# Designing a minibinder against CcmA

The chemical problem at this site is to cover exposed leucine and aromatic side chains while accommodating the arginines and carboxylates beside them. Burying nonpolar surface pays, but burying a charge without a partner is costly. The target is CcmA, the ATP-binding protein of a heme ABC exporter from Sphingomonadaceae, and the binder has 72 residues. Every structure and binding outcome here comes from computation rather than measurement.

Target sequence: MSALLRFDEVALHRGGRMLFEGLSFVLGAGEALHVAGPNGSGKSSLIRLAAGLLLAARGQVERSPLALADEHSALDRELPLGSALRFWGGSPDAALEALGIGHLSAIPVRLLSSGQQKKATLARVVASGAPLWLLDEPLNALDGDGLARLPAVIGAHRAGGGAVLAASHQPLPGEWRVLELHA

Starting binder: SREKRSAFRPARLWIQSQKQFVKEEAEDEEEEEENLELLLKFVKPLFKKAEKREGEEFTSDDENRLVLMVFR

Computed backbone of the complex, before any changes:
Amino acid sequence: MSALLRFDEVALHRGGRMLFEGLSFVLGAGEALHVAGPNGSGKSSLIRLAAGLLLAARGQVERSPLALADEHSALDRELPLGSALRFWGGSPDAALEALGIGHLSAIPVRLLSSGQQKKATLARVVASGAPLWLLDEPLNALDGDGLARLPAVIGAHRAGGGAVLAASHQPLPGEWRVLELHA
Amino acid sequence: SREKRSAFRPARLWIQSQKQFVKEEAEDEEEEEENLELLLKFVKPLFKKAEKREGEEFTSDDENRLVLMVFR
Repeated sequence: MSALLRFDEVALHRGGRMLFEGLSFVLGAGEALHVAGPNGSGKSSLIRLAAGLLLAARGQVERSPLALADEHSALDRELPLGSALRFWGGSPDAALEALGIGHLSAIPVRLLSSGQQKKATLARVVASGAPLWLLDEPLNALDGDGLARLPAVIGAHRAGGGAVLAASHQPLPGEWRVLELHA
Repeated sequence: SREKRSAFRPARLWIQSQKQFVKEEAEDEEEEEENLELLLKFVKPLFKKAEKREGEEFTSDDENRLVLMVFR
């Protein structure tokens, strides 16, 4: 079994202090890991270490092809939703359907509600075809319909051998292995 | 060329938000530059793939514009 994400003795500093150190874990095919802890504990930094957007103070991170979602949609607001997703590639129509917004494909992104824009952000990751999903606070701004759909979306990804690393200060629906960070 | 410039727009706000995050995480200017190099490494393949999907080549001019987007 090959790992889709590996942290080996990883350390990160922030403001001159050790935010965490000696952090080791493996995320394999079909696994889902919830990075839990209070805001300020390093959850978003851990996600970005996993993505390769921050340099570890010590240790090594090995990663597979990935898609990252955070609070920013990464979608051109002036384009129809479907067209905006096409820049990112993959299978946008199926992803929009899975998140219940396939009927909005022709609507300019700027006209979507905040909950619909959050679903669109998640759809970008679903559409990507990446084996590793990195989700930074996936529940923030997500409407009730999105919350109800999320377990099936993640379940399908995992059933196909994909892995998920999600940072959340809230409990995530479904079954997750938990990595607790402390302030 | 106008349509090619538009191909960079979809990720521009995302790139700017990641720049802000990695600048705030950096202890000093040297670490900031290292993190920005990581950001460039992260986004370059995405832009190459997007250009290929549109039937375009990713040129040295495109690379220079991307470098400016990340470091400016």

The binder initially presents two helices and their connecting loop. The first helix runs from target D76 and F87 past R48 to R14, while the second lies against target L53, L66 and F87. Each design mutates the working design, meaning the best so far. Residues belong to the binder unless labelled as the target's.

1. With A to N at position 7 and L to K at position 13, the predicted association improves, and this becomes the working design. Both sit in the first helix. N7 loses alanine's marginal contact with target F87, and K13, replacing a leucine with no steady partner, approaches the like charge of target R77. Neither explains the gain. Nearby P10 adds a backbone hydrogen bond to target L75 and packing on target W88, so the helix may simply sit better.

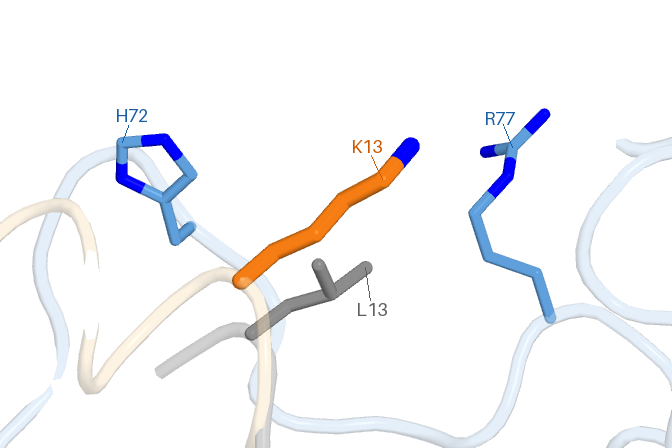
L to K at position 13 near target H72 and R77, with the old side chain gray, the new one orange and target residues blue. The close-ups each come from a single predicted structure, whose polar contacts are dashed; the text goes by what most predictions agree on, which may be fewer bonds.

2. Here's my read on S to E at position 17 with E to D at position 25: a large predicted loss in affinity. Along the first helix, E17 still packs on target H72 but lacks serine's hydrogen bond to it. D25 keeps the salt bridge to target R14 but loses the hydrogen bond to target S45. Either could be responsible, and neither is kept.

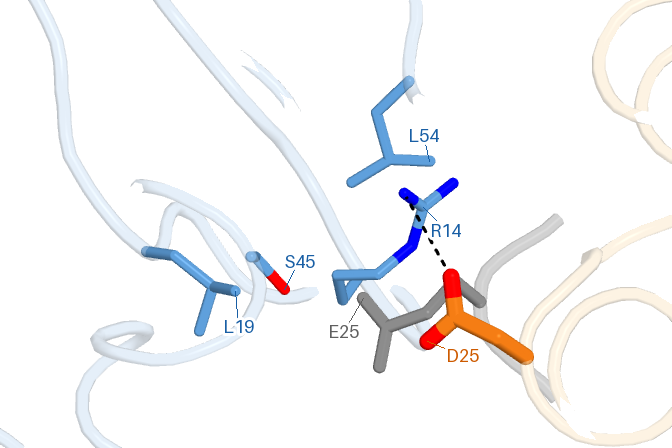
E to D at position 25, with target R14, S45 and L54.

3. With only E to D at position 25 installed, the binder is predicted to be far inferior. Aspartate still touches target R14, now through a backbone hydrogen bond, but the salt bridge and the bond to target S45 are gone. In these surroundings, the carboxylate apparently needs glutamate's extra methylene to reach its partners.

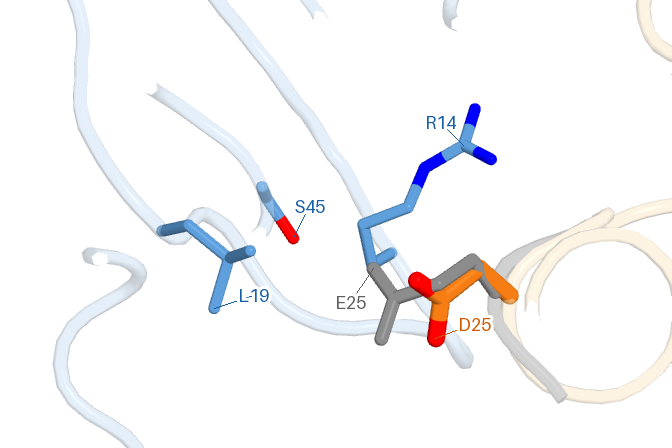
E to D at position 25, with target R14, L19 and S45.

4. With A to V at position 11, E to I at position 25, L to Y at position 38 and R to Y at position 53, modelled association deteriorates sharply. No reliable docked arrangement emerges. Previously A11 met target W88, E25 paired with target R14, L38 covered target G52 through L55, and R53 bonded to the backbone of target F87 and W88. Added bulk or lost polar bonds could be to blame.

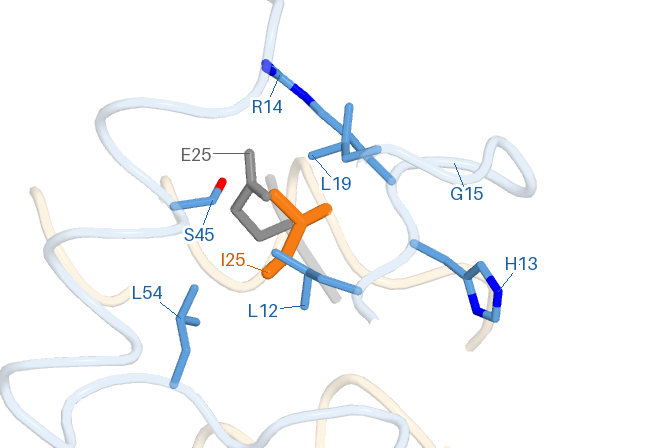
E to I at position 25, with target R14, S45 and L54.

5. My read on W to F at position 14 is a large drop in predicted affinity. From the first helix, tryptophan packed on target L53 and H72 and hydrogen-bonded to target D70. Phenylalanine, smaller and without the indole NH, contacts target A74 instead. P10 and A11 also lose contacts, suggesting that the ring helps seat this stretch of helix.

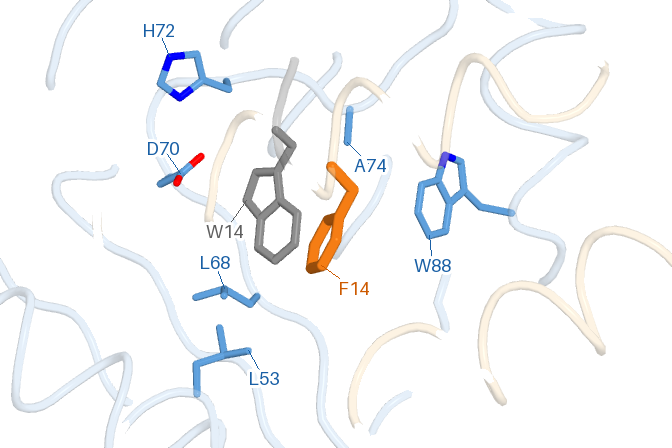
W to F at position 14, among target L53, D70, H72 and A74.

6. With K to V at position 13, W to F at position 14, N to L at position 35 and L to I at position 46, the binder is predicted to be about equivalent, and the working design stays. V13 trades proximity to target R77 for packing on target A74, while F14 reaches target A74 and W88. In the second helix, L35 retains target L54 but loses a backbone bond to target L55, and I46 retains target W88. The accompanying mutations seem to offset phenylalanine's cost.

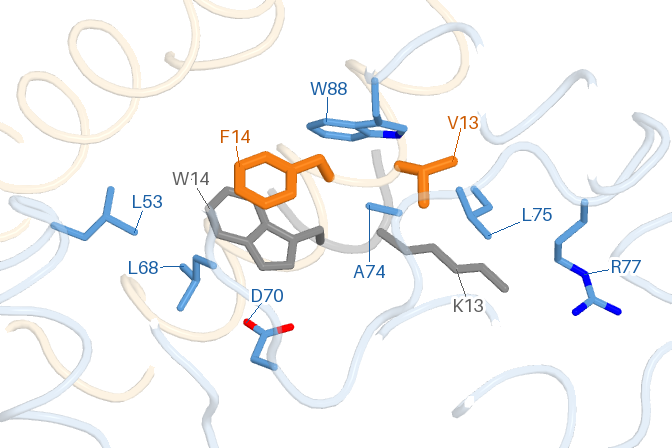
W to F at position 14 and K to V at position 13, with target D70, A74, R77 and W88.

7. With K to Y at position 13 and F to D at position 42, predicted association weakens drastically. The model cannot place the binder with confidence. K13 had only a like-charge neighbor, whereas F42, in the second helix, covered target L53 and L66. I suspect the carboxylate facing those leucines, though this pair cannot establish that.

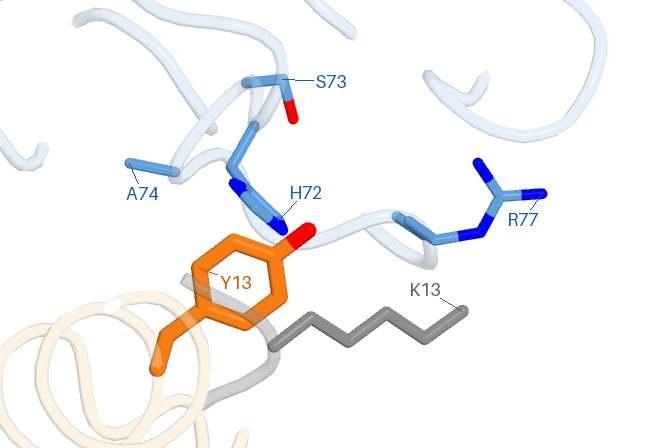
K to Y at position 13, with target H72, A74 and R77.

8. For K to V at position 13 alone, I read the prediction as a loss in affinity. Valine removes the charge near target R77 but only grazes target A74, L75 and D76. The contacts that P10 and W14 gained in design 1 disappear, which may outweigh any electrostatic relief here.

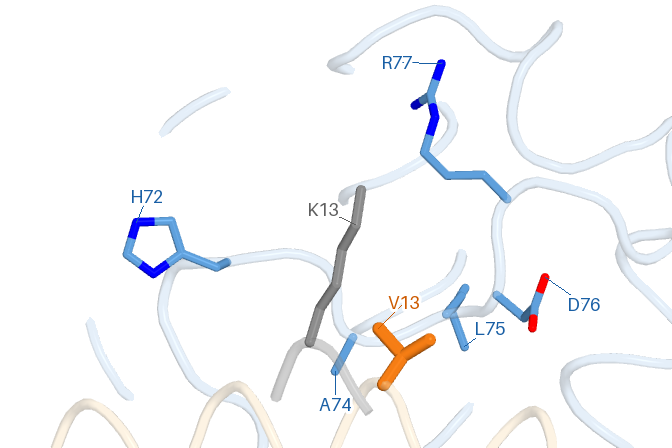
K to V at position 13, beside target A74, L75, D76 and R77.

9. With P to S at position 10, the binder is expected to prove superior, and it becomes the working design. Serine keeps target F87 but gives up proline's packing on target D76 and W88 and its backbone bond to target L75. N7 and A11 now reach target F87 and K13 meets target A74, although W14 loses target L53 and D70. Removing a proline may let the first helix settle more naturally.

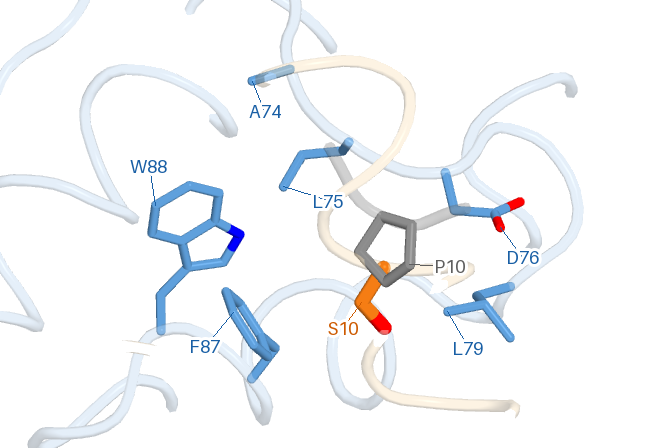
P to S at position 10, with target L75, D76, F87 and W88.

10. With S to D at position 6, N to Q at position 7, R to K at position 9 and Q to F at position 18, computed association deteriorates severely. Position 6 remains unengaged, Q7 only brushes target F87, and K9 loses the salt bridge to target D76. F18 exchanges hydrogen bonds to target R48 and D70 for packing on target L68, A74 and W88, and the binder shifts. Leaving those charges without glutamine's amide is a plausible cause, but it is not isolated.

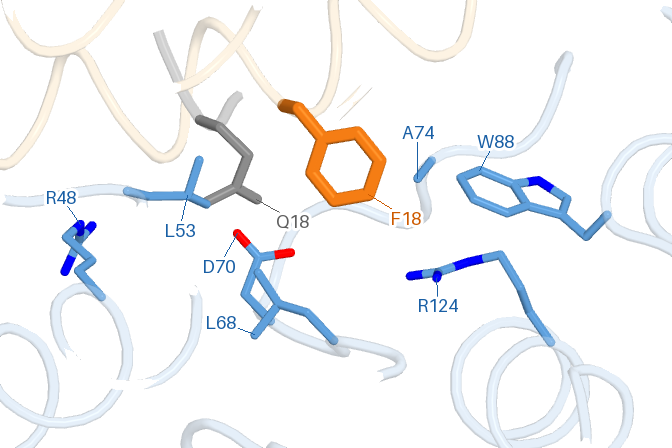
Q to F at position 18, among target R48, L68, D70 and W88.

11. My read on S to N at position 17, E to D at position 27, L to F at position 38 and E to P at position 54 is a steep fall in predicted affinity. No dependable complex forms. S17 had bonded to target D70, the loop's E27 to the backbone of target R14 and G15, and L38 had covered target L53 through L55. E54 had no steady partner, but proline could distort the second helix.

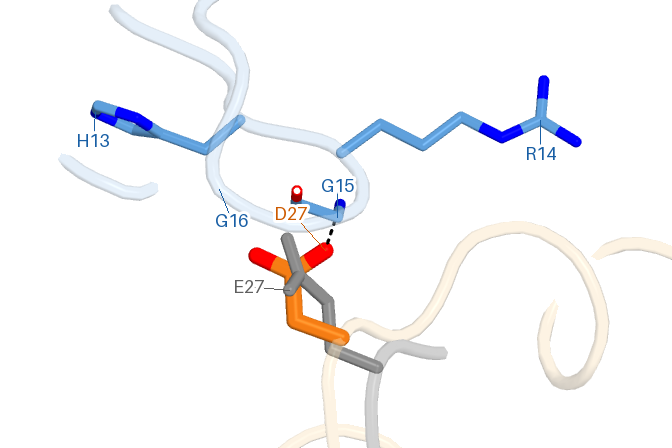
E to D at position 27, beside target R14, G15 and G16.

12. With F to D at position 42 installed alone, the binder is predicted to be far inferior, again without a credible placement. Phenylalanine covered target A51, L53 and L66. Aspartate would have to shed water against a surface offering no compensating charge. This mutation could account for design 7 by itself.

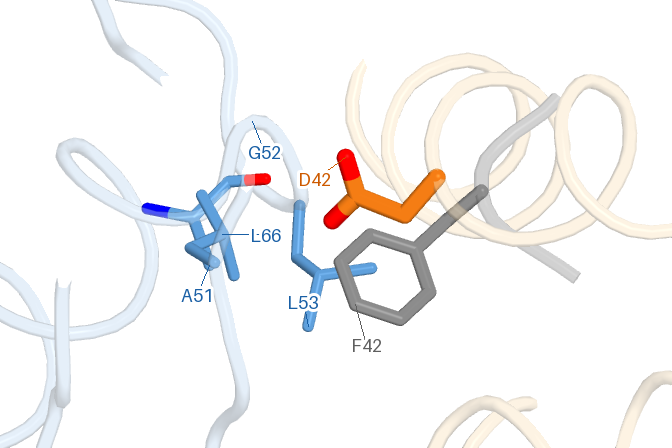
F to D at position 42, with the variant laid onto the earlier design's pose against target A51, L53 and L66.

13. With R to H at position 9 and L to M at position 39, predicted association holds, and the working design is unchanged. Histidine touches target D76 without arginine's salt bridge or its packing on target L79. Methionine, in the second helix, merely skims target L53, where leucine packed. Both original contacts appear dispensable here.

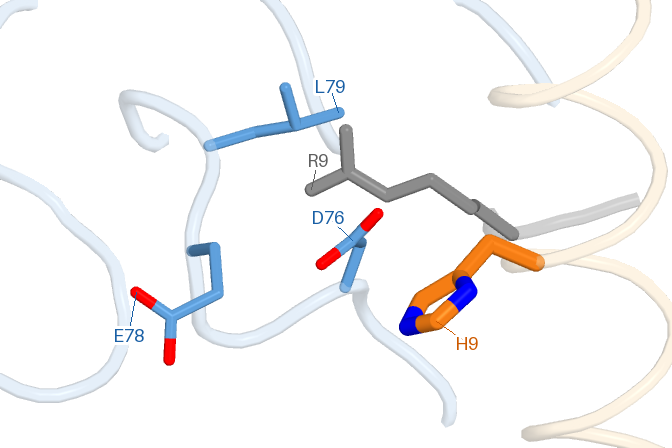
R to H at position 9, near target D76, E78 and L79.

14. My read on R to K at position 9 with L to K at position 46 is no real difference in predicted affinity, so neither is kept. K9 touches target D76 without a salt bridge. K46 packs on target F87 and W88 as leucine did, presumably through its methylenes. This tolerance makes K9 a less likely culprit in design 10.

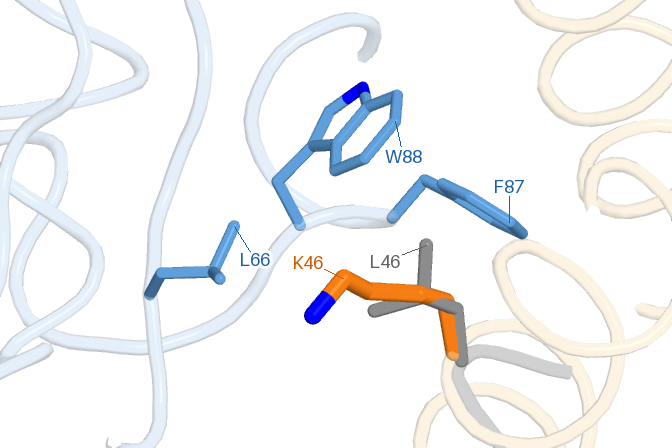
L to K at position 46, with target L66, F87 and W88.

15. With S to D at position 10, E to M at position 27, F to I at position 42 and L to V at position 46, the binder is expected to be markedly inferior. D10 keeps target F87 but brings like charge near target D76. M27 trades the loop's backbone bonds for packing on target H13. I42 retains target L53 but loses target A51 and L66, while V46 preserves leucine's contacts. The first three are all plausible liabilities.

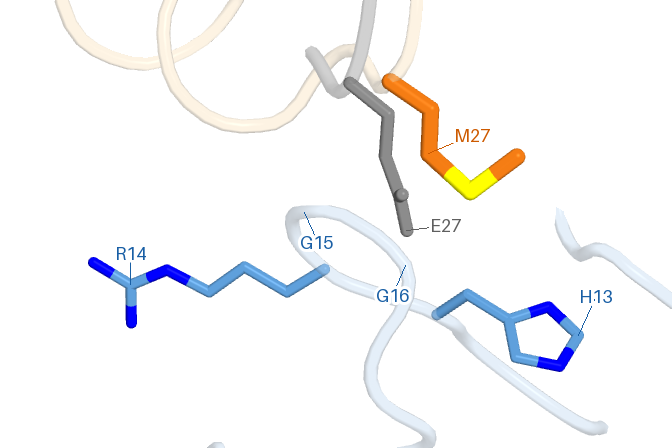
E to M at position 27, beside target H13, R14 and G15.

16. With K to V at position 13, S to E at position 17, F to K at position 21 and E to D at position 25, predicted association improves, giving a new working design. V13 extends its packing from target A74 to L75 and D76. E17 trades serine's bond to target D70 for packing on target H72 and a bond to the target A74 backbone. Where F21 lay on target S44, S45 and R48, lysine forms a salt bridge with target E71, despite the nearby target R48. D25 loses its salt bridge to target R14, but E31 supplies one. Three of these mutations appeared in earlier losses, so context evidently matters, and K21 cannot take sole credit.

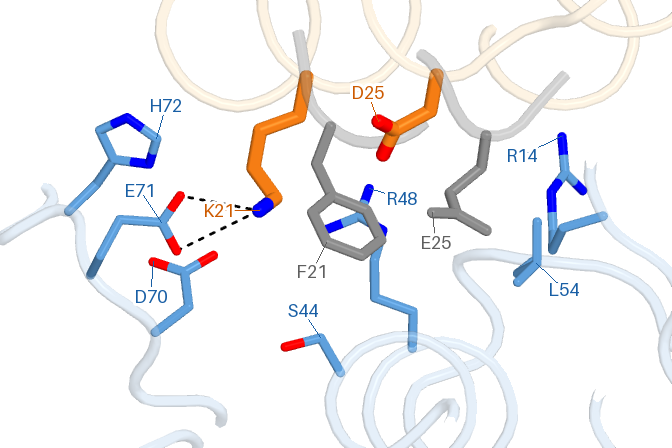
F to K at position 21 and E to D at position 25, with target R14, R48, E71 and H72.

17. My read on S to F at position 10 with K to Y at position 21 is a loss in predicted affinity. F10 adds target L79 and A84 to its contact with target F87. Y21 packs on target R48, D70 and H72 but forfeits the salt bridge to target E71. The extra packing may not repay that loss, or the bulk itself may fit poorly.

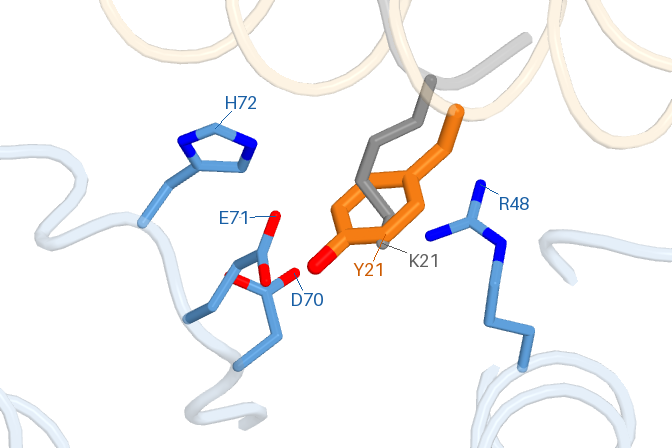
K to Y at position 21, among target R48, D70, E71 and H72.

18. With N to L at position 35, the binder is predicted to be about equivalent, and the mutation is not kept. Leucine packs on target L54, where asparagine only grazed target L53 and L54. D25 gains a salt bridge to target R48, while V13 loses target L75. These changes may roughly cancel.

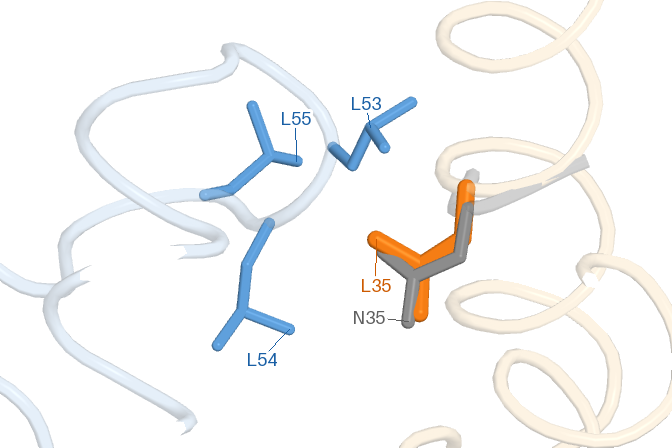
N to L at position 35, beside target L53, L54 and L55.

The best overall is design 16, which is predicted to bind far better than the start and has a confidently modelled interface. It carries N7, S10, V13, E17, K21 and D25.

Final binder: SREKRSNFRSARVWIQEQKQKVKEDAEDEEEEEENLELLLKFVKPLFKKAEKREGEEFTSDDENRLVLMVFR

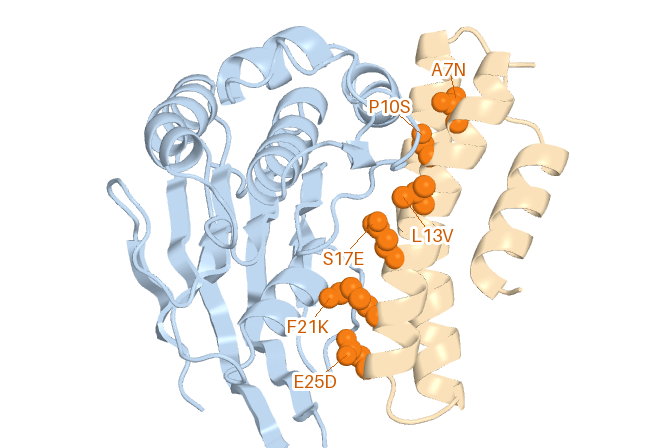
The final complex, with the target pale blue, the binder pale orange and side chains that differ from the start as orange spheres.

The predictions favor a nonpolar center with matched polar groups around it. The clearest preferences are for F42 over target L53 and L66, and for W14 among target L53, A74 and W88. L38 covers target G52 through L55, though it was never mutated alone. At position 10, serine beside target F87 is preferred to proline, while positions 9, 39 and 46 tolerate some substitution.

On the polar side, the favored design keeps Q18's amide between target R48 and D70, places E17 at the target A74 backbone and pairs K21 with target E71. E27 bonds to the target G15 backbone, and R53 to that of target R86 and F87. Target R14 appears to want a carboxylate partner, from E25 or E31. The predictions argue against aspartate at position 42, and against shrinking W14, shortening E25 or introducing V13 without supporting mutations.